The target is a SnoaL-like domain-containing protein from Gammaproteobacteria.

Target sequence: MAQDIEHLTAALAEFYAELAPADLERVDEFYAPDAHFRDPFNDVRGTPAIRAIYRHMFAQLDNPRFEVLHWACRDDWACILWRFRFSARRLAGGRPLEVEGMSRVRFDAAGRVAAHHDYWDPAAIYRHIPVLRGLLALLQRRLSATT

Starting antibody Fv, numbered sequentially along each chain: VH: QVQLVQSGAEVKKPGSSVKVSCKASGYTFTTYYLHWVRQAPGQGLEWIGYIYPRTGNTEYNQKFKDKATITADESTNTAYMELSSLRSEDTAVYYCARFAPILHYWGQGTLVTVSS VL: DIQMTQSPSTLSASVGDRVTITCSASSSLFSAHWYQQKPGKAPKLLIYTTSYLESGVPARFSGSGSGTEFTLTISSLQPDDFATYYCHQNKGGRATFGQGTKVEVK

The predicted pose of the binder on its target:
């Protein structure tokens, strides 16, 4: 690679921390054309699909933004811990929400993301939907070691 | 290795125009913003604008939007910046650049001198 | 656009001095970058993403800061360090630079 893994990870963290709708064409700067992207709701390949995920996020949520908390990298892999903040009229009465998550990424030899997997708990969304809130509360009582 | 190689120095008369080229090699030209920066003699760096070569999309510093026109040719991996209606205050070194943190490289600079 | 205000404009120093240059942004940034420029040359990256040294940059250079305030420090100035220094940001692709700090021989 022309740049080391720490450089690449710092650049990707900056991209997340400052992401705005105008930055969506820059997906091609950071991602390989055939990059694999996975999160709790999506499993896609290719930068057009990745751009569509972020475009959907900006269309559906009010003031969606990432705060990068920490990152680490080794060999060709990196992990970026973040806090995602947003609001949506149909969730929690429009109150600001936040979700903590982590992105695991792998860089290819050209220094672009070839694989990107977001890990976060989608129950953070589901608990604000009346029917699902009740079901999730029941499941958590059954599955929790301390509740 | 990444290189940005610019065209040679130009001497121009007031009212004319100039087109500076920047040939890129060693990276995928089409999928990175390429920026232009101006440095007048004894002065600091001023951002002019960028182009995203794959789409041709540009953004400009408001100061330069009526002065500079940025284009790119994917077939030759070359970006261009045209300066119109040249004045003596347009005398400067003009750089093409990729910025930190990713693929940070600068061209060698092109001196444009505007004098009558 | 985010304005970067750099201080001081000129700094006279001797070899061995500790040199500190500051940069203030007009709105909050995730990071800032630092360049060194010598006469007749293109700018050279020193520090990326606030505090990370570019490959080949001596350990006497360091960067720090967050939000709107960023600092470049040279712990013990060397003869090769007499140059002009710029802070830089490019949030959303729209770049701005500090006005520069010339570090010159006292």
């Amino acid at each position: 690679m022309a740049q080391d893994i720490e450089h690449l990870t710092a650049a990707l963290a900056e991209f997340y921390a400052e992401l705005a709708p105008a930055d969506l064409e820059r997906v091609d700067e950071f991602y390989a054309p055939d990059a694999h992207f996975r999160d709790p709701f999506n499993d896609v390949r290719g930068t057009p699909a990745i751009r569509a995920i972020y475009r959907h996020m900006f269309a559906q949520l009010d003031n969606p933004r990432f705060e990068v908390l920490h990152w680490a990298c080794r060999d060709d892999w990196a992990c970026i811990l973040w806090r995602f903040r947003f609001s949506a009229r149909r969730l929690a009465g429009g109150r600001p929400l936040e979700v903590e998550g982590m992105s695991r990424v792998r860089f290819d030899a050209a220094g672009r993301v070839a694989a990107h997997h977001d890990y976060w708990d989608p129950a953070a969304i589901y608990r604000h939907i009346p029917v699902l809130r009740g079901l999730l509360a029941l499941l958590q009582r059954r599955l929790s070691a301390t509740t | 290795q990444v290189q940005l190689v610019q065209s040679g120095a130009e001497v121009k008369k007031p009212g004319s125009s100039v087109k500076v080229s920047c040939k890129a090699s060693g990276y995928t030209f089409t999928t990175y913003y390429l920026h232009w920066v101006r440095q007048a003699p004894g002065q600091g760096l001023e951002w002019i604008g960028y182009i995203y070569p794959r789409t041709g999309n540009t953004e400009y510093n408001q100061k330069f939007k009526d002065k500079a026109t940025i284009t790119a040719d994917e077939s030759t991996n070359t970006a261009y910046m045209e300066l119109s209606s040249l004045r003596s205050e347009d005398t400067a070194v003009y750089y093409c650049a990729r910025f930190a943190p990713i693929l940070h490289y600068w061209g060698q600079g092109t001196l444009v001198t505007v004098s009558s | 656009d985010i304005q970067m205000t750099q201080s001081p404009s000129t700094l006279s120093a001797s070899v061995g001095d500790r040199v500190t240059i500051t940069c203030s942004a007009s709105s909050s940034l995730f990071s800032a970058h630092w360049y060194q420029q010598k006469p007749g040359k293109a700018p050279k990256l020193l520090i990326y993403t606030t505090s990370y040294l570019e490959s080949g940059v001596p350990a006497r250079f360091s960067g720090s800061g967050s939000g709107t305030e960023f600092t470049l420090t040279i712990s013990s100035l060397q003869p090769d360090d007499f140059a002009t220094y710029y802070c830089h940001q490019n949030k959303g692709g729209r770049a701005t630079f500090g006005q520069g700090t010339k570090v010159e021989v006292k």

All structures and binding effects here are computed rather than measured, and may be mistaken.

What happens with heavy Y50->H and R54->H, both in CDR-H2? The variant is predicted to bind worse, so the starting sequence remains the working design. Heavy Y50 only grazes target E25, but heavy R54 forms a salt bridge with target D28, which a shorter, mostly neutral histidine would probably lose. The variant cannot be placed reliably, so this is only an inference.

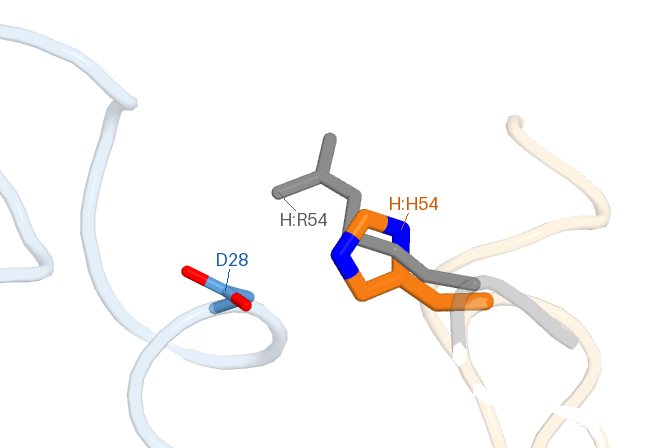
Heavy R54->H near target D28, with the old side chain gray, the new one orange and target residues blue. These views use one predicted model apiece and draw its polar contacts as dashes; only those that persist from model to model count as bonds in the text.

How about heavy Y33->L in CDR-H1 with light Y48->F in the framework? This pair is expected to enhance affinity and becomes the working design. Heavy L33 gives up tyrosine's hydrogen bond to target E25, still rests against R26, and gains a backbone hydrogen bond to E29. Light F48 keeps target H7 but loses A10, while heavy P101 now reaches target F30. The smaller leucine may let the heavy loops settle closer, though neither edit is tested alone.

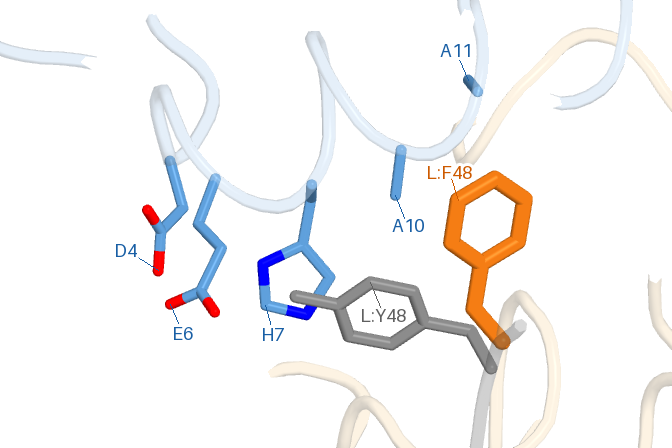
Light Y48->F among target D4, E6, H7, A10 and A11.

What follows from heavy L103->S in CDR-H3 and light S31->H in CDR-L1? The calculation strongly disfavors them, and they are dropped. Heavy L103 has no lasting target contact, while light S31 hydrogen-bonds to target E14. With no trustworthy placement for the variant, we can only suspect that histidine crowds E14 or that leucine supports its own loop.

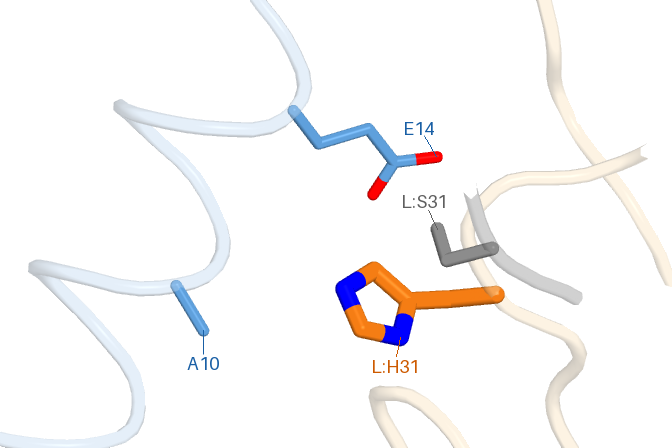
Light S31->H beside target A10 and E14.

And heavy T31->D in CDR-H1 with light G92->S in CDR-L3? The variant is predicted to bind much more tightly and takes over as the working design. Heavy D31 turns a hydrogen bond with target R112 into a salt bridge and bonds backbone to backbone with E29, despite the nearby negative charge of D28. Where glycine only brushed the target, light S92 hydrogen-bonds to D23 and the backbone of E18. Heavy Y50, Y52 and A100 also gain contacts with target E25, R51 and E29, respectively. Either edit, or both, could be responsible.

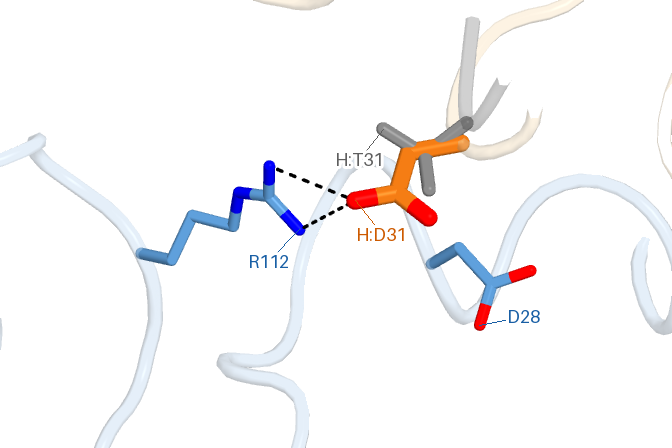
Heavy T31->D with target D28 and R112.

What do heavy Y50->H and Y52->R do in CDR-H2? They are expected to reduce affinity sharply and are not kept. Heavy H50 loses the hydrogen bond to target E25, as does heavy N57. Heavy R52 bonds to the E25 backbone but forfeits tyrosine's bonds to target D28 and R51. Added positive charge apparently cannot replace this network.

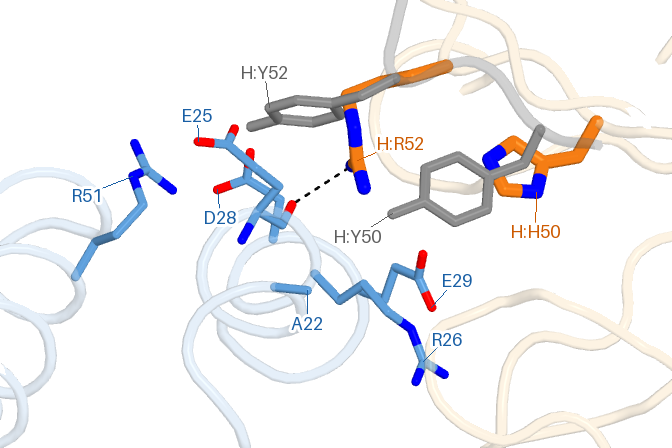
Heavy Y52->R and Y50->H around target E25, D28 and R51.

Where do heavy Y32->H in CDR-H1 and N57->H in CDR-H2 lead? To a variant predicted to bind far worse, which is set aside. Heavy H32 still lies against target E29, but heavy H57 merely touches E25 where asparagine made a hydrogen bond. Heavy Y50 loses its bond to E25 too, suggesting that this carboxylate needs well-placed donors.

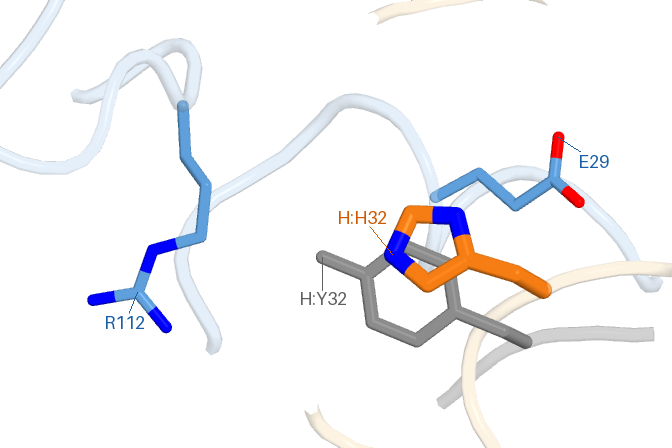
Heavy Y32->H near target E29 and R112.

How does light F48->Y in the framework fare with light E54->Q in CDR-L2? Predicted binding is essentially unchanged, and the working design stays. Either ring at light 48 only skims target H7, and neither residue at light 54 holds a steady contact. This hints that heavy L33 was the more useful half of the earlier pair.

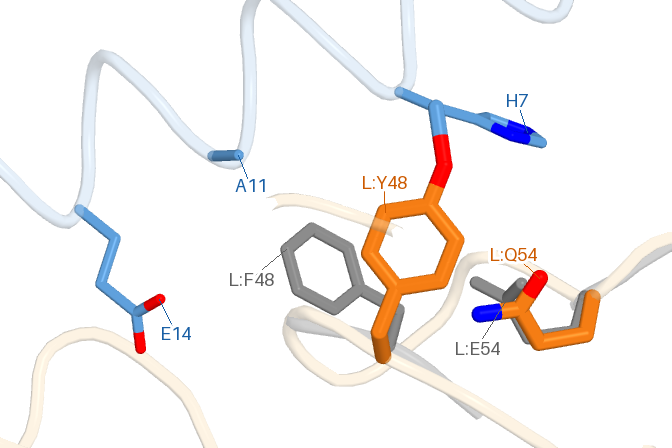
Light F48->Y and E54->Q near target H7, A11 and E14.

Suppose CDR-H1 receives heavy Y32->R and L33->K? The variant is heavily disfavored by the calculation and discarded. Heavy R32 bonds to the backbone of target E29, and heavy K33 forms a salt bridge with its side chain. But the lysine sits near target R26, another positive charge, where leucine simply packed. The antibody shifts and heavy Y50 loses target E25, so repulsion and displacement may outweigh the new bonds.

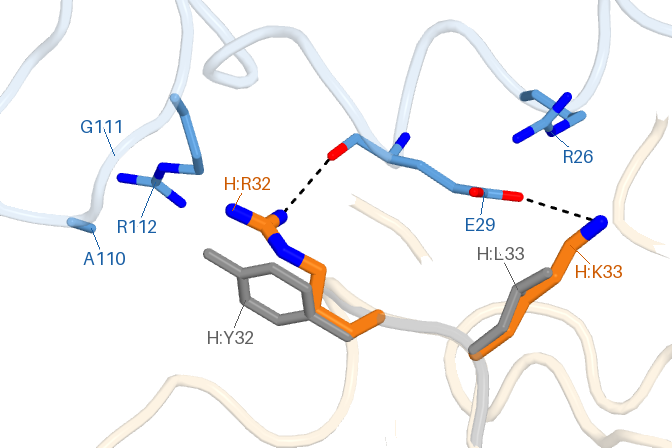
Heavy L33->K and Y32->R near target R26, E29 and R112, with the old binder laid onto the new pose.

What if light L29->F and F30->L swap neighbors in CDR-L1? Binding is predicted to be much weaker, so the swap is left behind. Light 29 hardly reaches target E18 either way. Light F30 spreads over target A13, E14, A17, E18 and V68, whereas leucine misses A13 and V68. Several heavy-chain contacts also vanish. The broad ring probably fills this patch better.

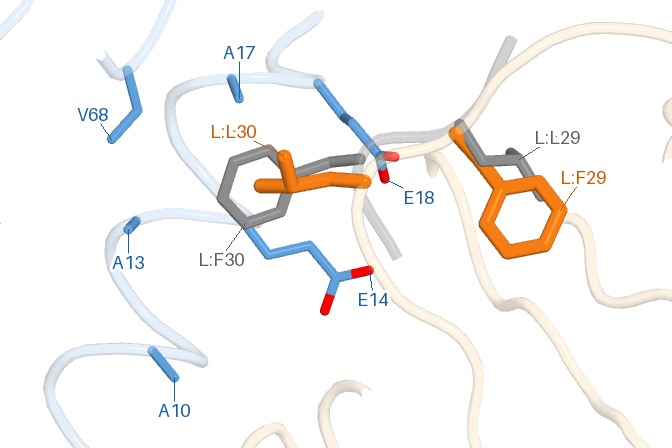
Light F30->L and L29->F by target A13, E14, A17, E18 and V68.

What comes of heavy A100->T in CDR-H3 plus light Y52->S in CDR-L2? A large drop in affinity is expected, and neither is retained. The branched heavy T100 loosens alanine's contact with target E29. Light Y52 covers target E6, H7, A10 and W71, while serine holds none of them. Losing that aromatic surface is the likelier cause.

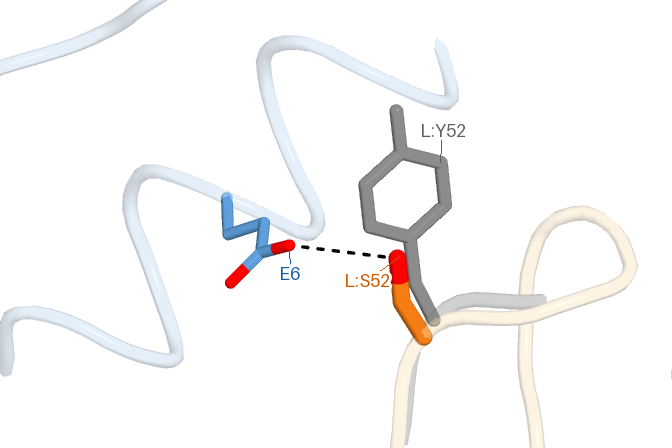
Light Y52->S near target E6, with the old binder laid onto the new pose.

What about heavy D31->T in CDR-H1 together with heavy Y52->A in CDR-H2? The calculation rates this about level with the working design, which stands. The salt bridge to target R112 goes, as do tyrosine's bonds to target D28 and R51. However, heavy R54 now forms a salt bridge with target E25, and heavy T55 hydrogen-bonds to it, perhaps compensating. Heavy D31 and Y52 thus seem dispensable together, which hints that light S92 mattered in the earlier gain.

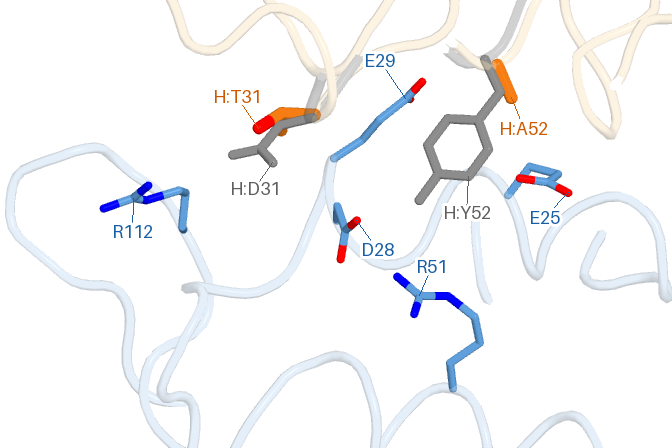
Heavy D31->T and Y52->A among target E25, D28, R51 and R112.

How do heavy L33->N in CDR-H1 and light H33->K in CDR-L1 compare? They are predicted to bind more weakly and are passed over. Light K33 converts a hydrogen bond with target E14 into a salt bridge. Yet heavy N33 lacks leucine's packing against target R26 and its backbone bond to E29, and light S92 loses target D23. One new charge pair seems not to repay these losses.

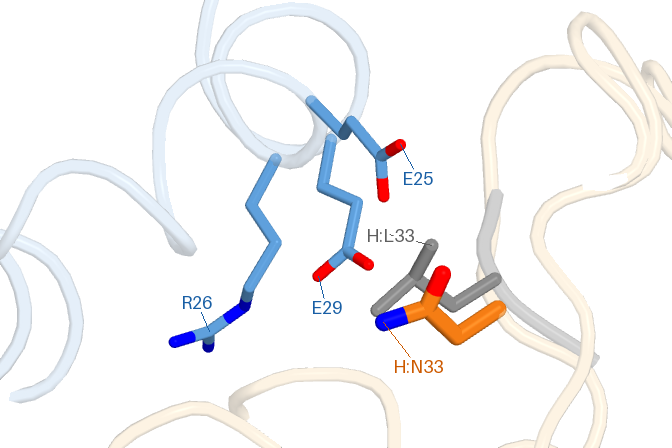
Heavy L33->N by target E25, R26 and E29.

What is the effect of heavy L33->M in CDR-H1 with heavy R54->K in CDR-H2? The calculation disfavors the pair, and the working design holds. Methionine keeps leucine's contacts with target R26 and E29, and lysine keeps the salt bridge to target D28, so the direct contacts do not explain the result. Nearby, heavy Y50, Y52 and A100 lose contacts with target E25, R51 and E29, perhaps reflecting a subtly altered fit.

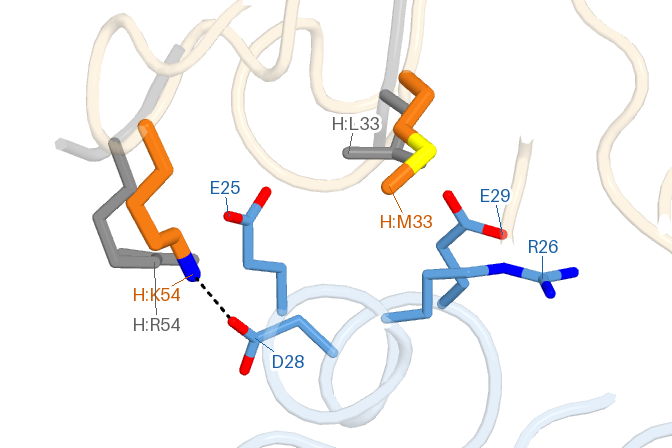
Heavy L33->M and R54->K near target E25, R26, D28 and E29.

What happens with heavy P101->Y in CDR-H3 and light F48->R in the framework? The variant is predicted to bind far worse and is not adopted. Heavy Y101 extends beyond proline's contact with target F30 to L8, A11, E29 and the G111 backbone, and light R48 hydrogen-bonds to target H7. But heavy L33, heavy I102 and light H33 lose contacts with target E29, H7 and E14, respectively. The larger side chains may wedge their neighbors away.

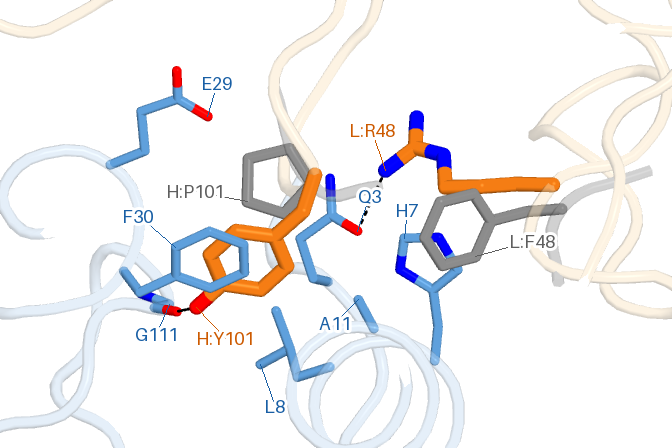
Heavy P101->Y and light F48->R among target H7, L8, A11, E29, F30 and G111.

And heavy Y32->F in CDR-H1 alongside heavy R54->K in CDR-H2? Expected affinity is about the same, so the working design is unchanged. Heavy F32 lies against target E29 and R112, suggesting that the hydroxyl is unnecessary, and heavy K54 still pairs with target D28. Since lysine is tolerated here, methionine becomes the likelier cause of the earlier decline.

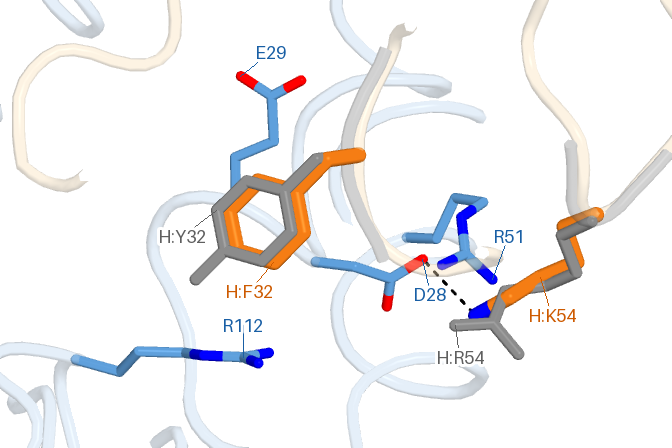
Heavy Y32->F and R54->K near target D28, E29, R51 and R112.

The best design overall carries heavy T31->D and Y33->L with light Y48->F and G92->S. It is predicted to bind far better than the start, with a confidently modelled interface.

Final sequence: VH: QVQLVQSGAEVKKPGSSVKVSCKASGYTFTDYLLHWVRQAPGQGLEWIGYIYPRTGNTEYNQKFKDKATITADESTNTAYMELSSLRSEDTAVYYCARFAPILHYWGQGTLVTVSS VL: DIQMTQSPSTLSASVGDRVTITCSASSSLFSAHWYQQKPGKAPKLLIFTTSYLESGVPARFSGSGSGTEFTLTISSLQPDDFATYYCHQNKSGRATFGQGTKVEVK

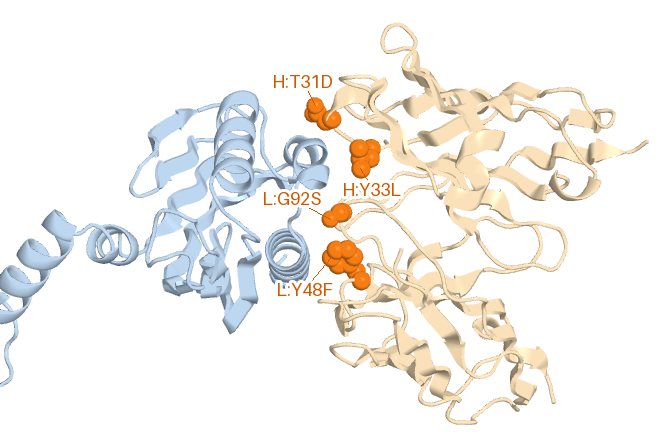
The final complex, with the target pale blue, the binder pale orange and side chains that differ from the start as orange spheres.

What, then, does this target want? The predictions favor large aromatics at light 30 and light 52, covering the target helix from E6 to E18 and the adjacent V68 and W71. They favor hydrogen-bonding side chains for its acids: light S31 and H33 at target E14, light S92 at D23, and heavy Y50 and N57 at E25. Heavy 33 does best as leucine against target R26, heavy 32 as tyrosine or phenylalanine against E29, and heavy 54 as arginine or lysine facing D28. Compact heavy A100 and P101 suit target E29 and F30. Heavy D31 and Y52 make useful-looking bonds but appear replaceable. Since the edits came in pairs, these preferences are inferences. The calculations argue against shrinking the light 30 and 52 aromatics, putting positive charge beside target R26, trading E25's donors for histidine, and adding bulk that gains contacts at its neighbors' expense.